# A nanobody against a DUF4926 domain-containing protein

The target was a DUF4926 domain-containing protein, or possibly one domain of it: MNEVTNPELGAELGLAPGDTVEMVTDEWDFVAEKGERGKITHFLLDAGTTFVYVLFGDAHFPFTADEIKKVEVGQ

The starting nanobody, numbered sequentially rather than by an antibody scheme: QVQLQESGGGLVQAGGSLRLSCAVSGITSDIEIMYWYRQAPGKQRELVAIIFQSGITDYADSAKGRFTISRDNTKNTVYLQMDNLKPEDTAVYYCNALIGKRRYWGQGTQVTVSS

A model of the two together, with the target as the first chain:
């Protein structure tokens, strides 16, 4: 279990721990349906790619930024 | 064409061990991440283990302490060593890879653990 949130990595993508995101692809329907919302927990940089860990219900998975979109609250 | 080829499944008694393999062929880009998932009858698929390009790993709570994911970059193969198997580990096990920003899935291998 990674307990470090790495918020600096998220800031480069315009994302932060606690942000609500929406699944934008149907390729992950066994984890979360397209349009389902989840919360960002932390970020991981590996070999030049930043992965965004998101909790969709009980499913906690790393995604790439193009698989999710931030949901702007209060817009 | 990118292909993922799973092997190593089978029938084993509780307490036993199996080693699953996922061989990747047809790639022109580095494998950025490999996952093992499983799906038991009547249940949603669940994550089992992740290995990143750097060798960093992550495990579901159900797998910690019993399963080990590893990779052999010279063979483009990822392994799942499963020890102290329990009947609740019975499922079809799938591998998935992120390669060149695209995801690829294997066809699955059946693991059956008898009591």
């Amino acid at each position: 279990m990674n307990e470090v949130t790495n918020p600096e990595l998220g800031a480069e993508l315009g994302l932060a721990p606690g942000d609500t995101v929406e699944m934008v692809t149907d390729e992950w329907d066994f984890v979360a349906e397209k349009g389902e919302r989840g919360k960002i927990t932390h970020f991981l940089l590996d070999a030049g790619t930043t992965f965004v860990y998101v909790l969709f219900g009980d499913a906690h998975f790393p995604f790439t930024a193009d698989e999710i979109k931030k949901v702007e609250v209060g817009q | 064409q990118v292909q993922l080829q799973e092997s190593g499944g089978g029938l084993v008694q509780a307490g036993g061990s199996l080693r699953l393999s996922c061989a990747v062929s047809g790639i022109t880009s580095d494998i950025e991440i490999m996952y093992w998932y499983r799906q038991a009858p009547g249940k949603q698929r669940e994550l089992v283990a992740i290995i990143f390009q750097s060798g960093i790993t992550d495990y579901a709570d159900s797998a910690k302490g019993r399963f080990t994911i590893s990779r052999d970059n010279t063979k483009n193969t990822v392994y799942l060593q499963m020890d102290n198997l329990k009947p609740e580990d019975t499922a079809v096990y799938y591998c998935n890879a992120l390669i060149g920003k695209r995801r690829y899935w294997g066809q699955g291998t059946q693991v059956t653990v008898s009591s």

All structures and outcomes here were computational predictions, untested by experiment.

## The CDRs and the target's aromatic surface

The first step, I33M with R103H, likely made a better binder than the starting nanobody. In CDR1, Met33 kept isoleucine's contact with target Phe51 and also reached Phe61. In CDR3, His103 still lay against target Trp28, with a hydrogen bond to Glu67 replacing arginine's salt bridge. Binder Ile50 gained target Phe61, while binder Tyr35 lost its packing and hydrogen bond with target Pro62. Neither replacement could be credited alone, and both entered the parent sequence, the design on which further changes were built.

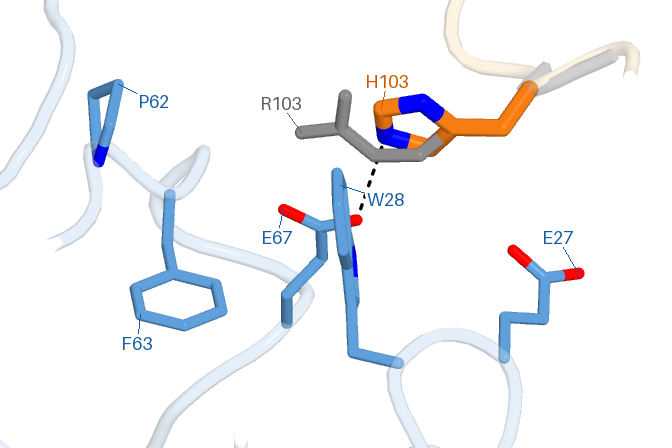
R103H near target Trp28 and Glu67, with the old side chain gray, the new one orange and target residues blue. Only one of the repeated predictions is pictured each time, with dashes for its possible hydrogen bonds; the text goes by what most predictions agree on, which may be fewer bonds.

Pairing F52A with I56Q in CDR2 gave a large loss in predicted affinity. The variant could not be placed reliably on the target. Binder Phe52 had nestled among target Leu44, Asp46, Phe51, Tyr53 and Pro62, whereas binder Ile56 only grazed the surface, so the missing ring was the likelier cause.

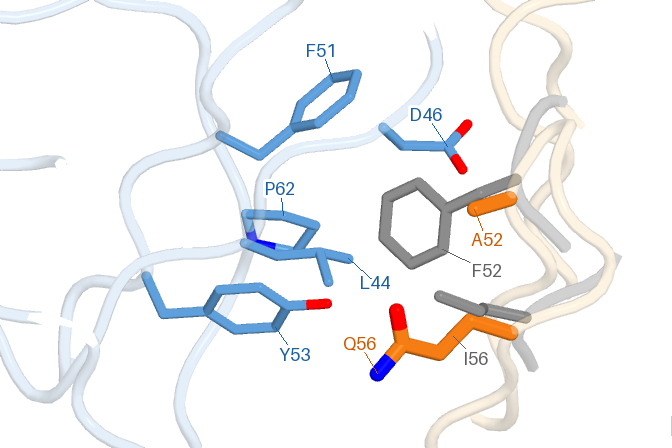
F52A and I56Q beside target Leu44, Asp46, Phe51, Tyr53 and Pro62.

The E32L variant was a stronger predicted binder than the parent sequence and took its place. Both side chains at this CDR1 position merely brushed target Asp46, Thr49 and Phe51. Removing a negative charge near that aspartate may have eased repulsion, and a salt bridge also appeared between framework Arg45 and target Asp29.

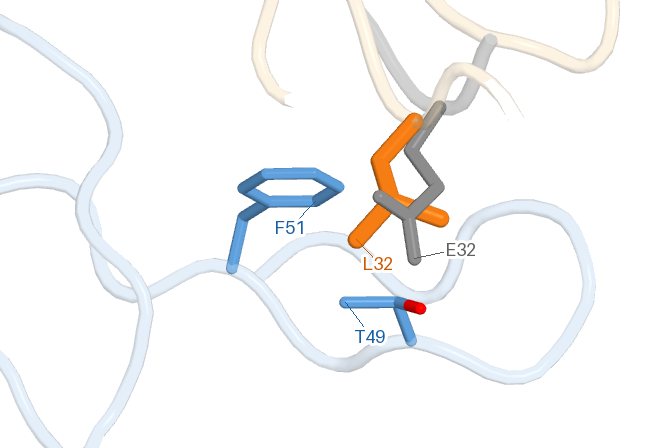
E32L near target Thr49 and Phe51.

## In and around CDR2

All told, T57I was expected to bind about as well as the parent sequence, and it was not kept. Neither side chain at this CDR2 position touched the target consistently.

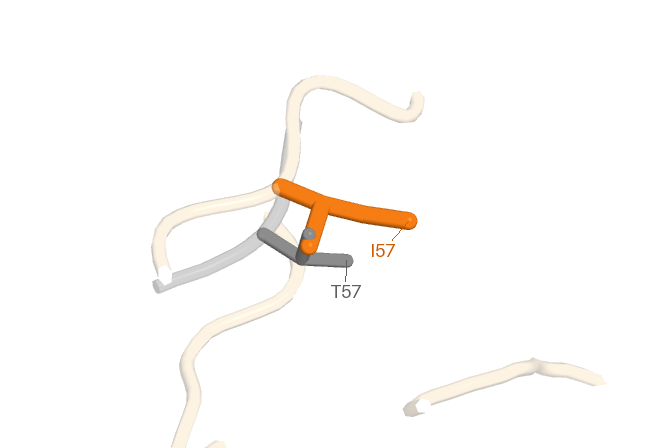
T57I, with no target residue close enough to draw.

Predicted binding deteriorated after S54N. Binder Ser54 had hydrogen-bonded to target Asp46 through both backbone and side chain. Asparagine kept only the backbone bond and leaned on target Asp46 and Ala47, while binder Met33 lost target Phe51. The short hydroxyl probably suited the carboxylate better.

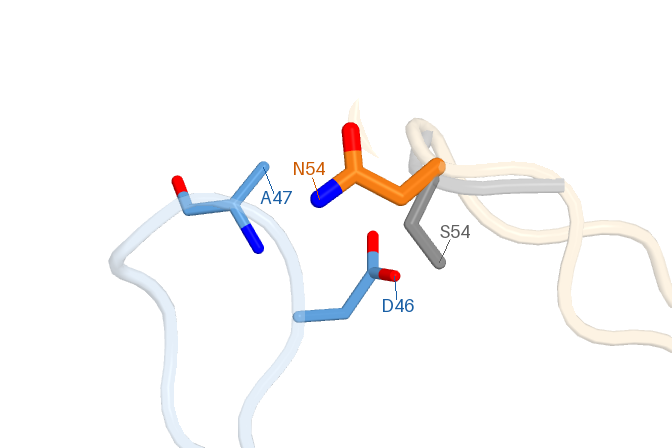
S54N beside target Asp46 and Ala47.

Putting F52Y and S54R into CDR2 likely made a far poorer binder than the parent sequence. Binder Tyr52 kept the ring's packing and added a hydrogen bond to target Tyr53. Binder Arg54, despite its complementary charge, formed no salt bridge with target Asp46 and lost serine's side-chain bond. That echoed S54N, although the tyrosine may also have carried a cost.

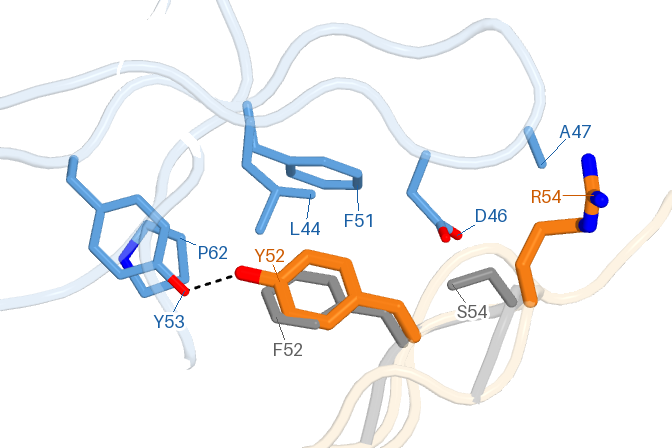
F52Y and S54R with target residues including Asp46, Phe51 and Tyr53.

Combining I50L in CDR2 with K101G in CDR3 brought a loss in predicted affinity. Leucine touched target Phe61 and Pro62 as isoleucine had, but glycine gave up lysine's salt bridge to target Asp66. The bridge from binder Arg45 to target Asp29 also disappeared. This step could not apportion the loss between the replacements.

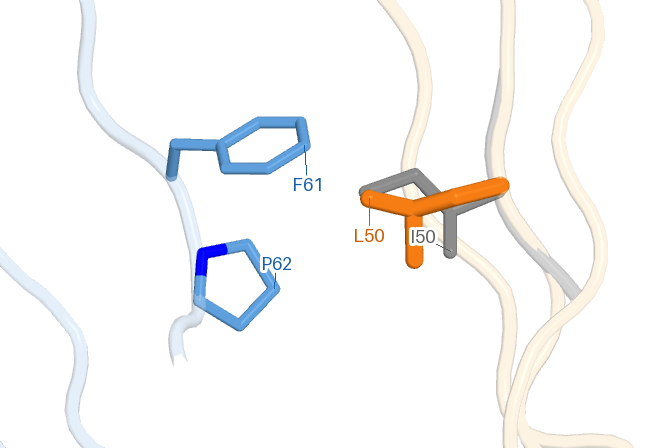
I50L beside target Phe61 and Pro62.

## The acidic rim and the aromatic contacts

The R102K variant was much like the parent sequence in modelled binding and was set aside. Both CDR3 side chains held a positive charge loosely near target Glu27. Binder Arg45 again lost its bridge to target Asp29, suggesting that this pairing mattered little.

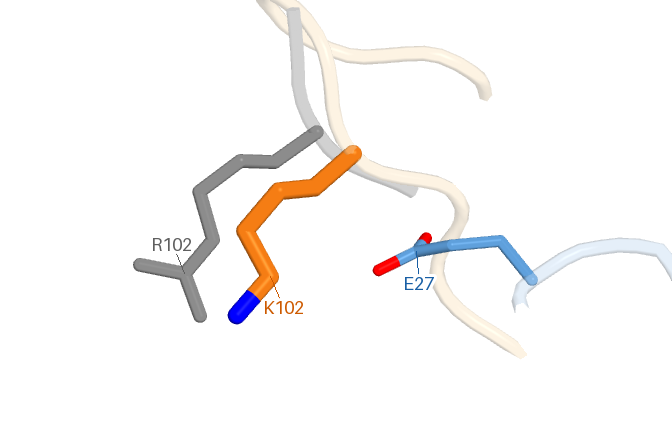
R102K near target Glu27.

On balance, Y35F in CDR1 was predicted to bind no differently, and tyrosine stayed. Phenylalanine preserved the packing against target Trp28 and Phe61 and added Phe30, so the hydroxyl seemed dispensable in this background.

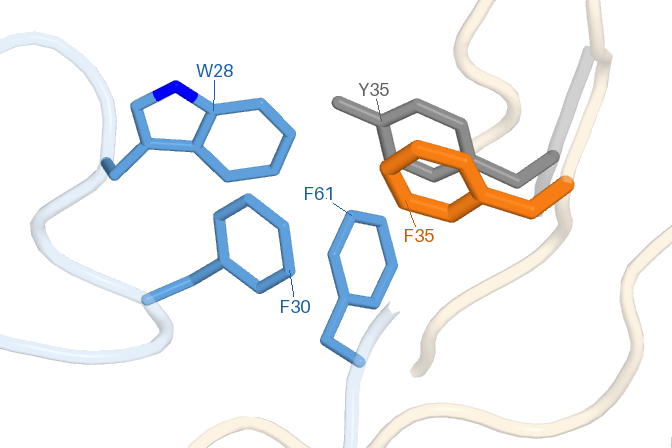
Y35F among target Trp28, Phe30 and Phe61.

Computed binding deteriorated sharply after F52I. Isoleucine still met target Asp46 and Phe51 but no longer reached Leu44 or Pro62, and binder Ile50 lost that proline too. Hydrophobicity alone was apparently insufficient here: a compact, branched side chain could not span the surface that a flat ring covered.

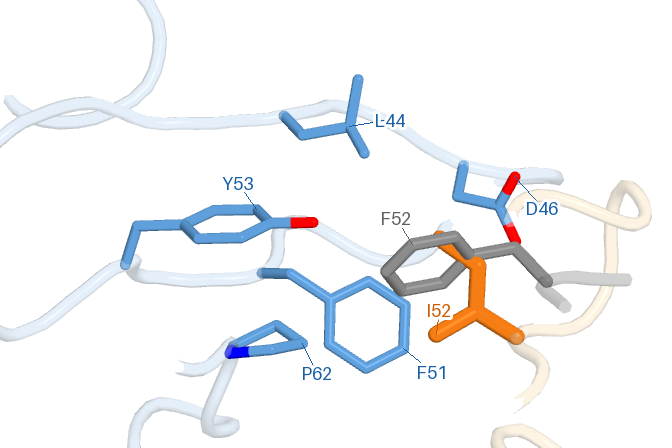
F52I with target Leu44, Asp46, Phe51, Tyr53 and Pro62.

N96S, at the start of CDR3, likely made a better binder and joined the parent sequence. Neither residue made lasting contact with the target, so direct interactions did not explain the gain. Binder His103 newly reached target Phe61, hinting that the smaller residue let the loop settle differently.

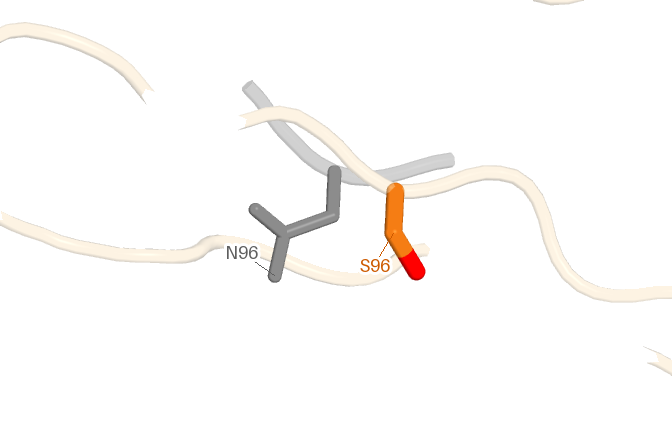
N96S, with no target residue near enough to show.

## Around target Trp28 and Phe61

Y35N led to a loss in predicted affinity. In the updated parent sequence, binder Tyr35 hydrogen-bonded to target Trp28 and rested against Phe30 and Phe61. Asparagine only skimmed the last of these, probably being too short and polar for the aromatic cluster. Binder His103 gained a hydrogen bond to target Trp28 but lost Phe61.

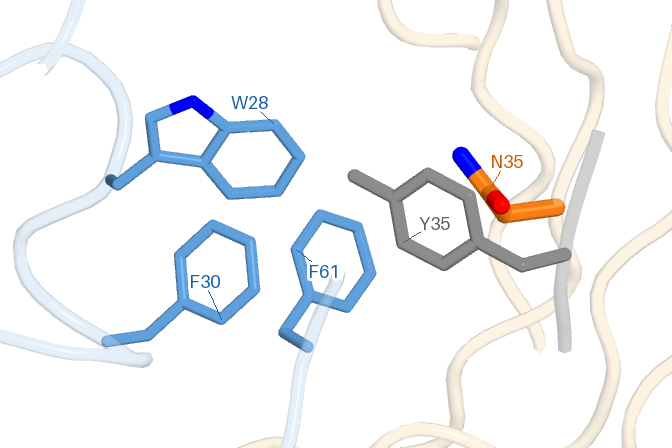
Y35N facing target Trp28, Phe30 and Phe61.

The Y35M variant was also a weaker predicted binder than the parent sequence. Methionine reached target Trp28 and Phe61 but lacked the hydrogen bond and the Phe30 contact. Binder Met33 and Phe52 both lost target Pro62, suggesting that a flexible chain supported the neighboring packing less well than a ring.

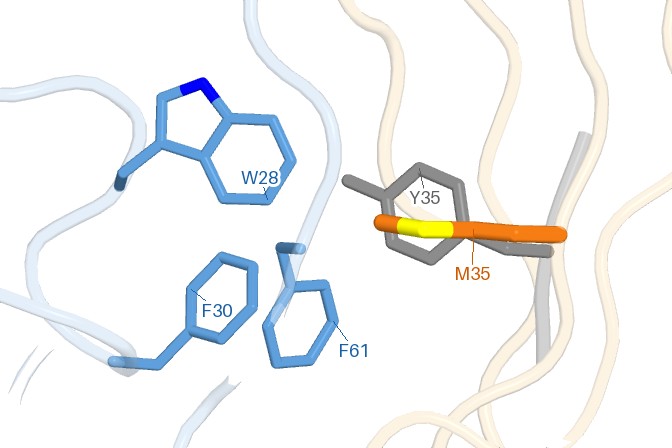
Y35M beside target Trp28, Phe30 and Phe61.

Overall, M33L in CDR1 was expected to bind more weakly. Methionine had stretched across target Phe51, Phe61 and Pro62, whereas leucine, like the original isoleucine, touched only Phe51. The reach of an unbranched chain seemed to matter.

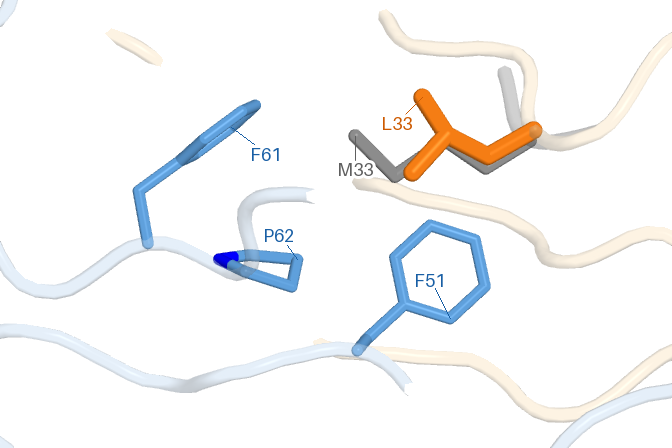
M33L with target Phe51, Phe61 and Pro62.

After Y35G and K101N together, modelled binding fell steeply. Glycine removed all of tyrosine's contacts with the aromatic cluster, and asparagine could not maintain the salt bridge to target Asp66. Binder Met33 and His103 also came away from target Phe61. Lost packing and lost charge may both have contributed.

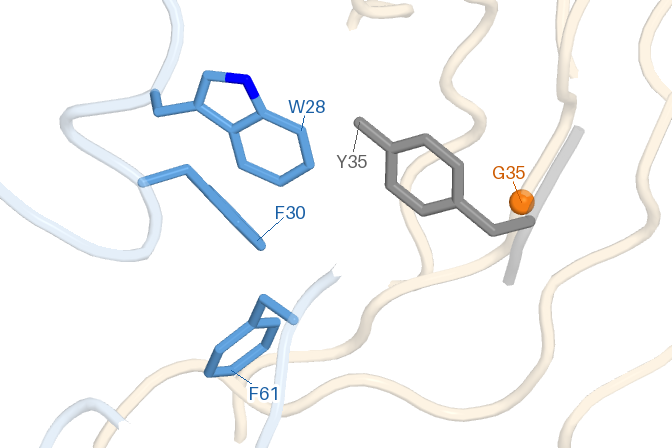
Y35G near target Trp28, Phe30 and Phe61.

I50L, this time alone, likely made a poorer binder than the parent sequence. Leucine kept target Pro62 and added Phe61, but binder Met33 lost target Phe51 and Pro62, and binder Tyr35 lost its hydrogen bond to target Trp28. Moving the branch point of this CDR2 side chain apparently disturbed its CDR1 neighbors.

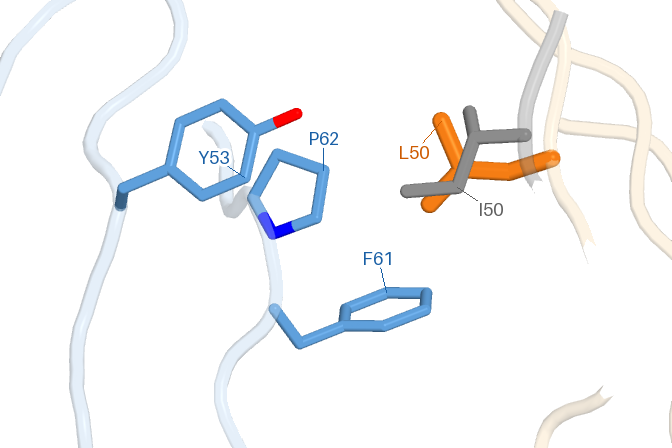
I50L among target Tyr53, Phe61 and Pro62.

## The target's strands and flanking loops

Y35T with I56L produced a large drop in predicted affinity. In CDR2, Leu56 settled against target Leu44, which isoleucine had only brushed, but in CDR1 Thr35 retained just a glancing contact with target Phe61. The earlier replacements at position 35 pointed to the lost ring, though this step did not isolate it.

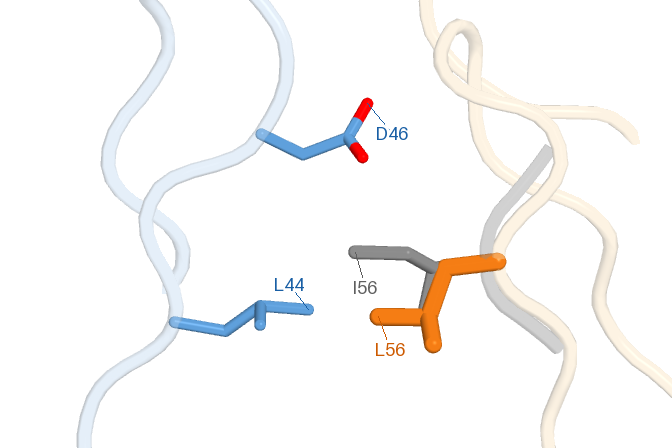
I56L beside target Leu44 and Asp46.

The H103V variant was a weaker binder than the parent sequence in the predictions. Valine in this CDR3 position touched target Glu27 and Trp28 but gave up histidine's contact with Phe61 and hydrogen bond to Glu67. Binder Tyr35 and Trp105 also lost their interactions with target Trp28. Histidine probably suited this site by offering both a ring and a hydrogen-bond donor.

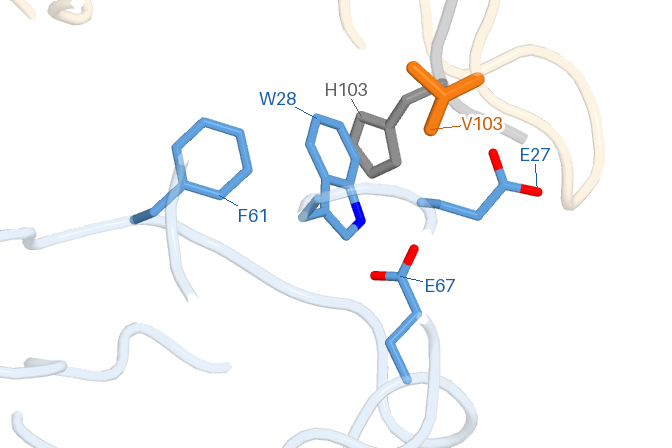
H103V with target Glu27, Trp28, Phe61 and Glu67.

Taken together, Q53T and D58N in CDR2 were predicted to weaken binding greatly. Binder Thr53 kept the backbone hydrogen bond to target Asp46 and the contact with Ala47, and binder Asn58 still bonded to target Tyr53. Only the packing of binder Met33 against target Phe51 disappeared, leaving so large a loss mostly unexplained.

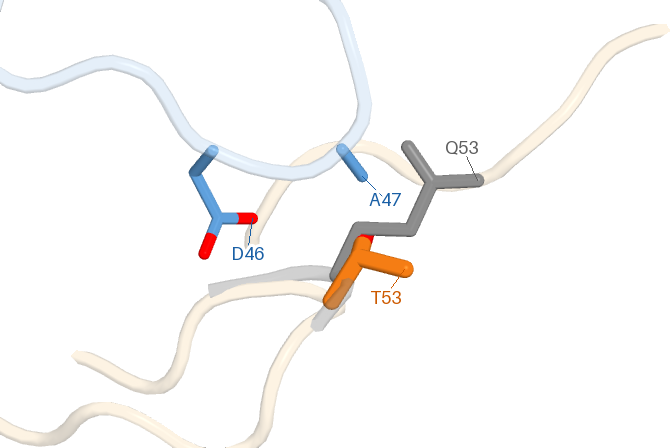
Q53T near target Asp46 and Ala47.

## The whole interface

The best design carried E32L, I33M, N96S and R103H and was predicted to bind far better than the starting nanobody, with a confidently modelled interface.

Its sequence: QVQLQESGGGLVQAGGSLRLSCAVSGITSDILMMYWYRQAPGKQRELVAIIFQSGITDYADSAKGRFTISRDNTKNTVYLQMDNLKPEDTAVYYCSALIGKRHYWGQGTQVTVSS

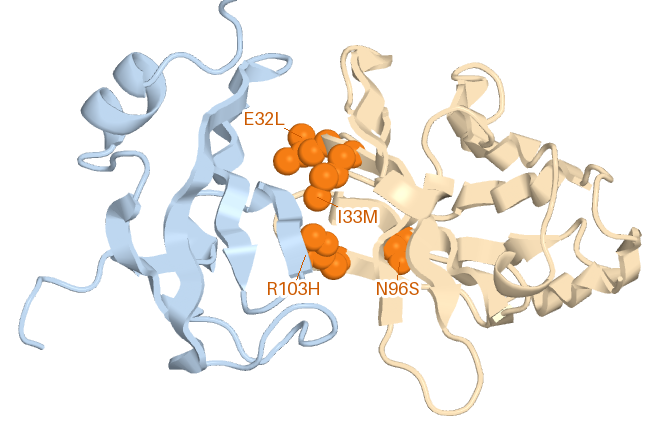
The final complex, with the target pale blue, the binder pale orange and the side chains changed from the start as orange spheres.

The predictions favored a binder anchored by two aromatic side chains. Binder Phe52 spanned the target's strands from Leu44 to Pro62, and tyrosine or phenylalanine at binder position 35 met target Trp28, Phe30 and Phe61. Alongside them, the binder's long Met33 and branched Ile50 each did better than leucine.

Around that core, they favored polar partners for the target's acids: a small hydroxyl at binder position 54 for target Asp46, and a hydrogen-bonding ring at 103 for target Glu67. The binder also fared better with leucine than glutamate at 32, and with serine than asparagine at 96. Binder Gln53, Asp58 and Lys101 looked worth retaining, though they were changed only in pairs, while positions 57 and 102 tolerated the replacements tried.

The changes to avoid, by these predictions, were removing the binder's rings at 35, 52 or 103, enlarging Ser54, and treating similar hydrophobic side chains as interchangeable in the core.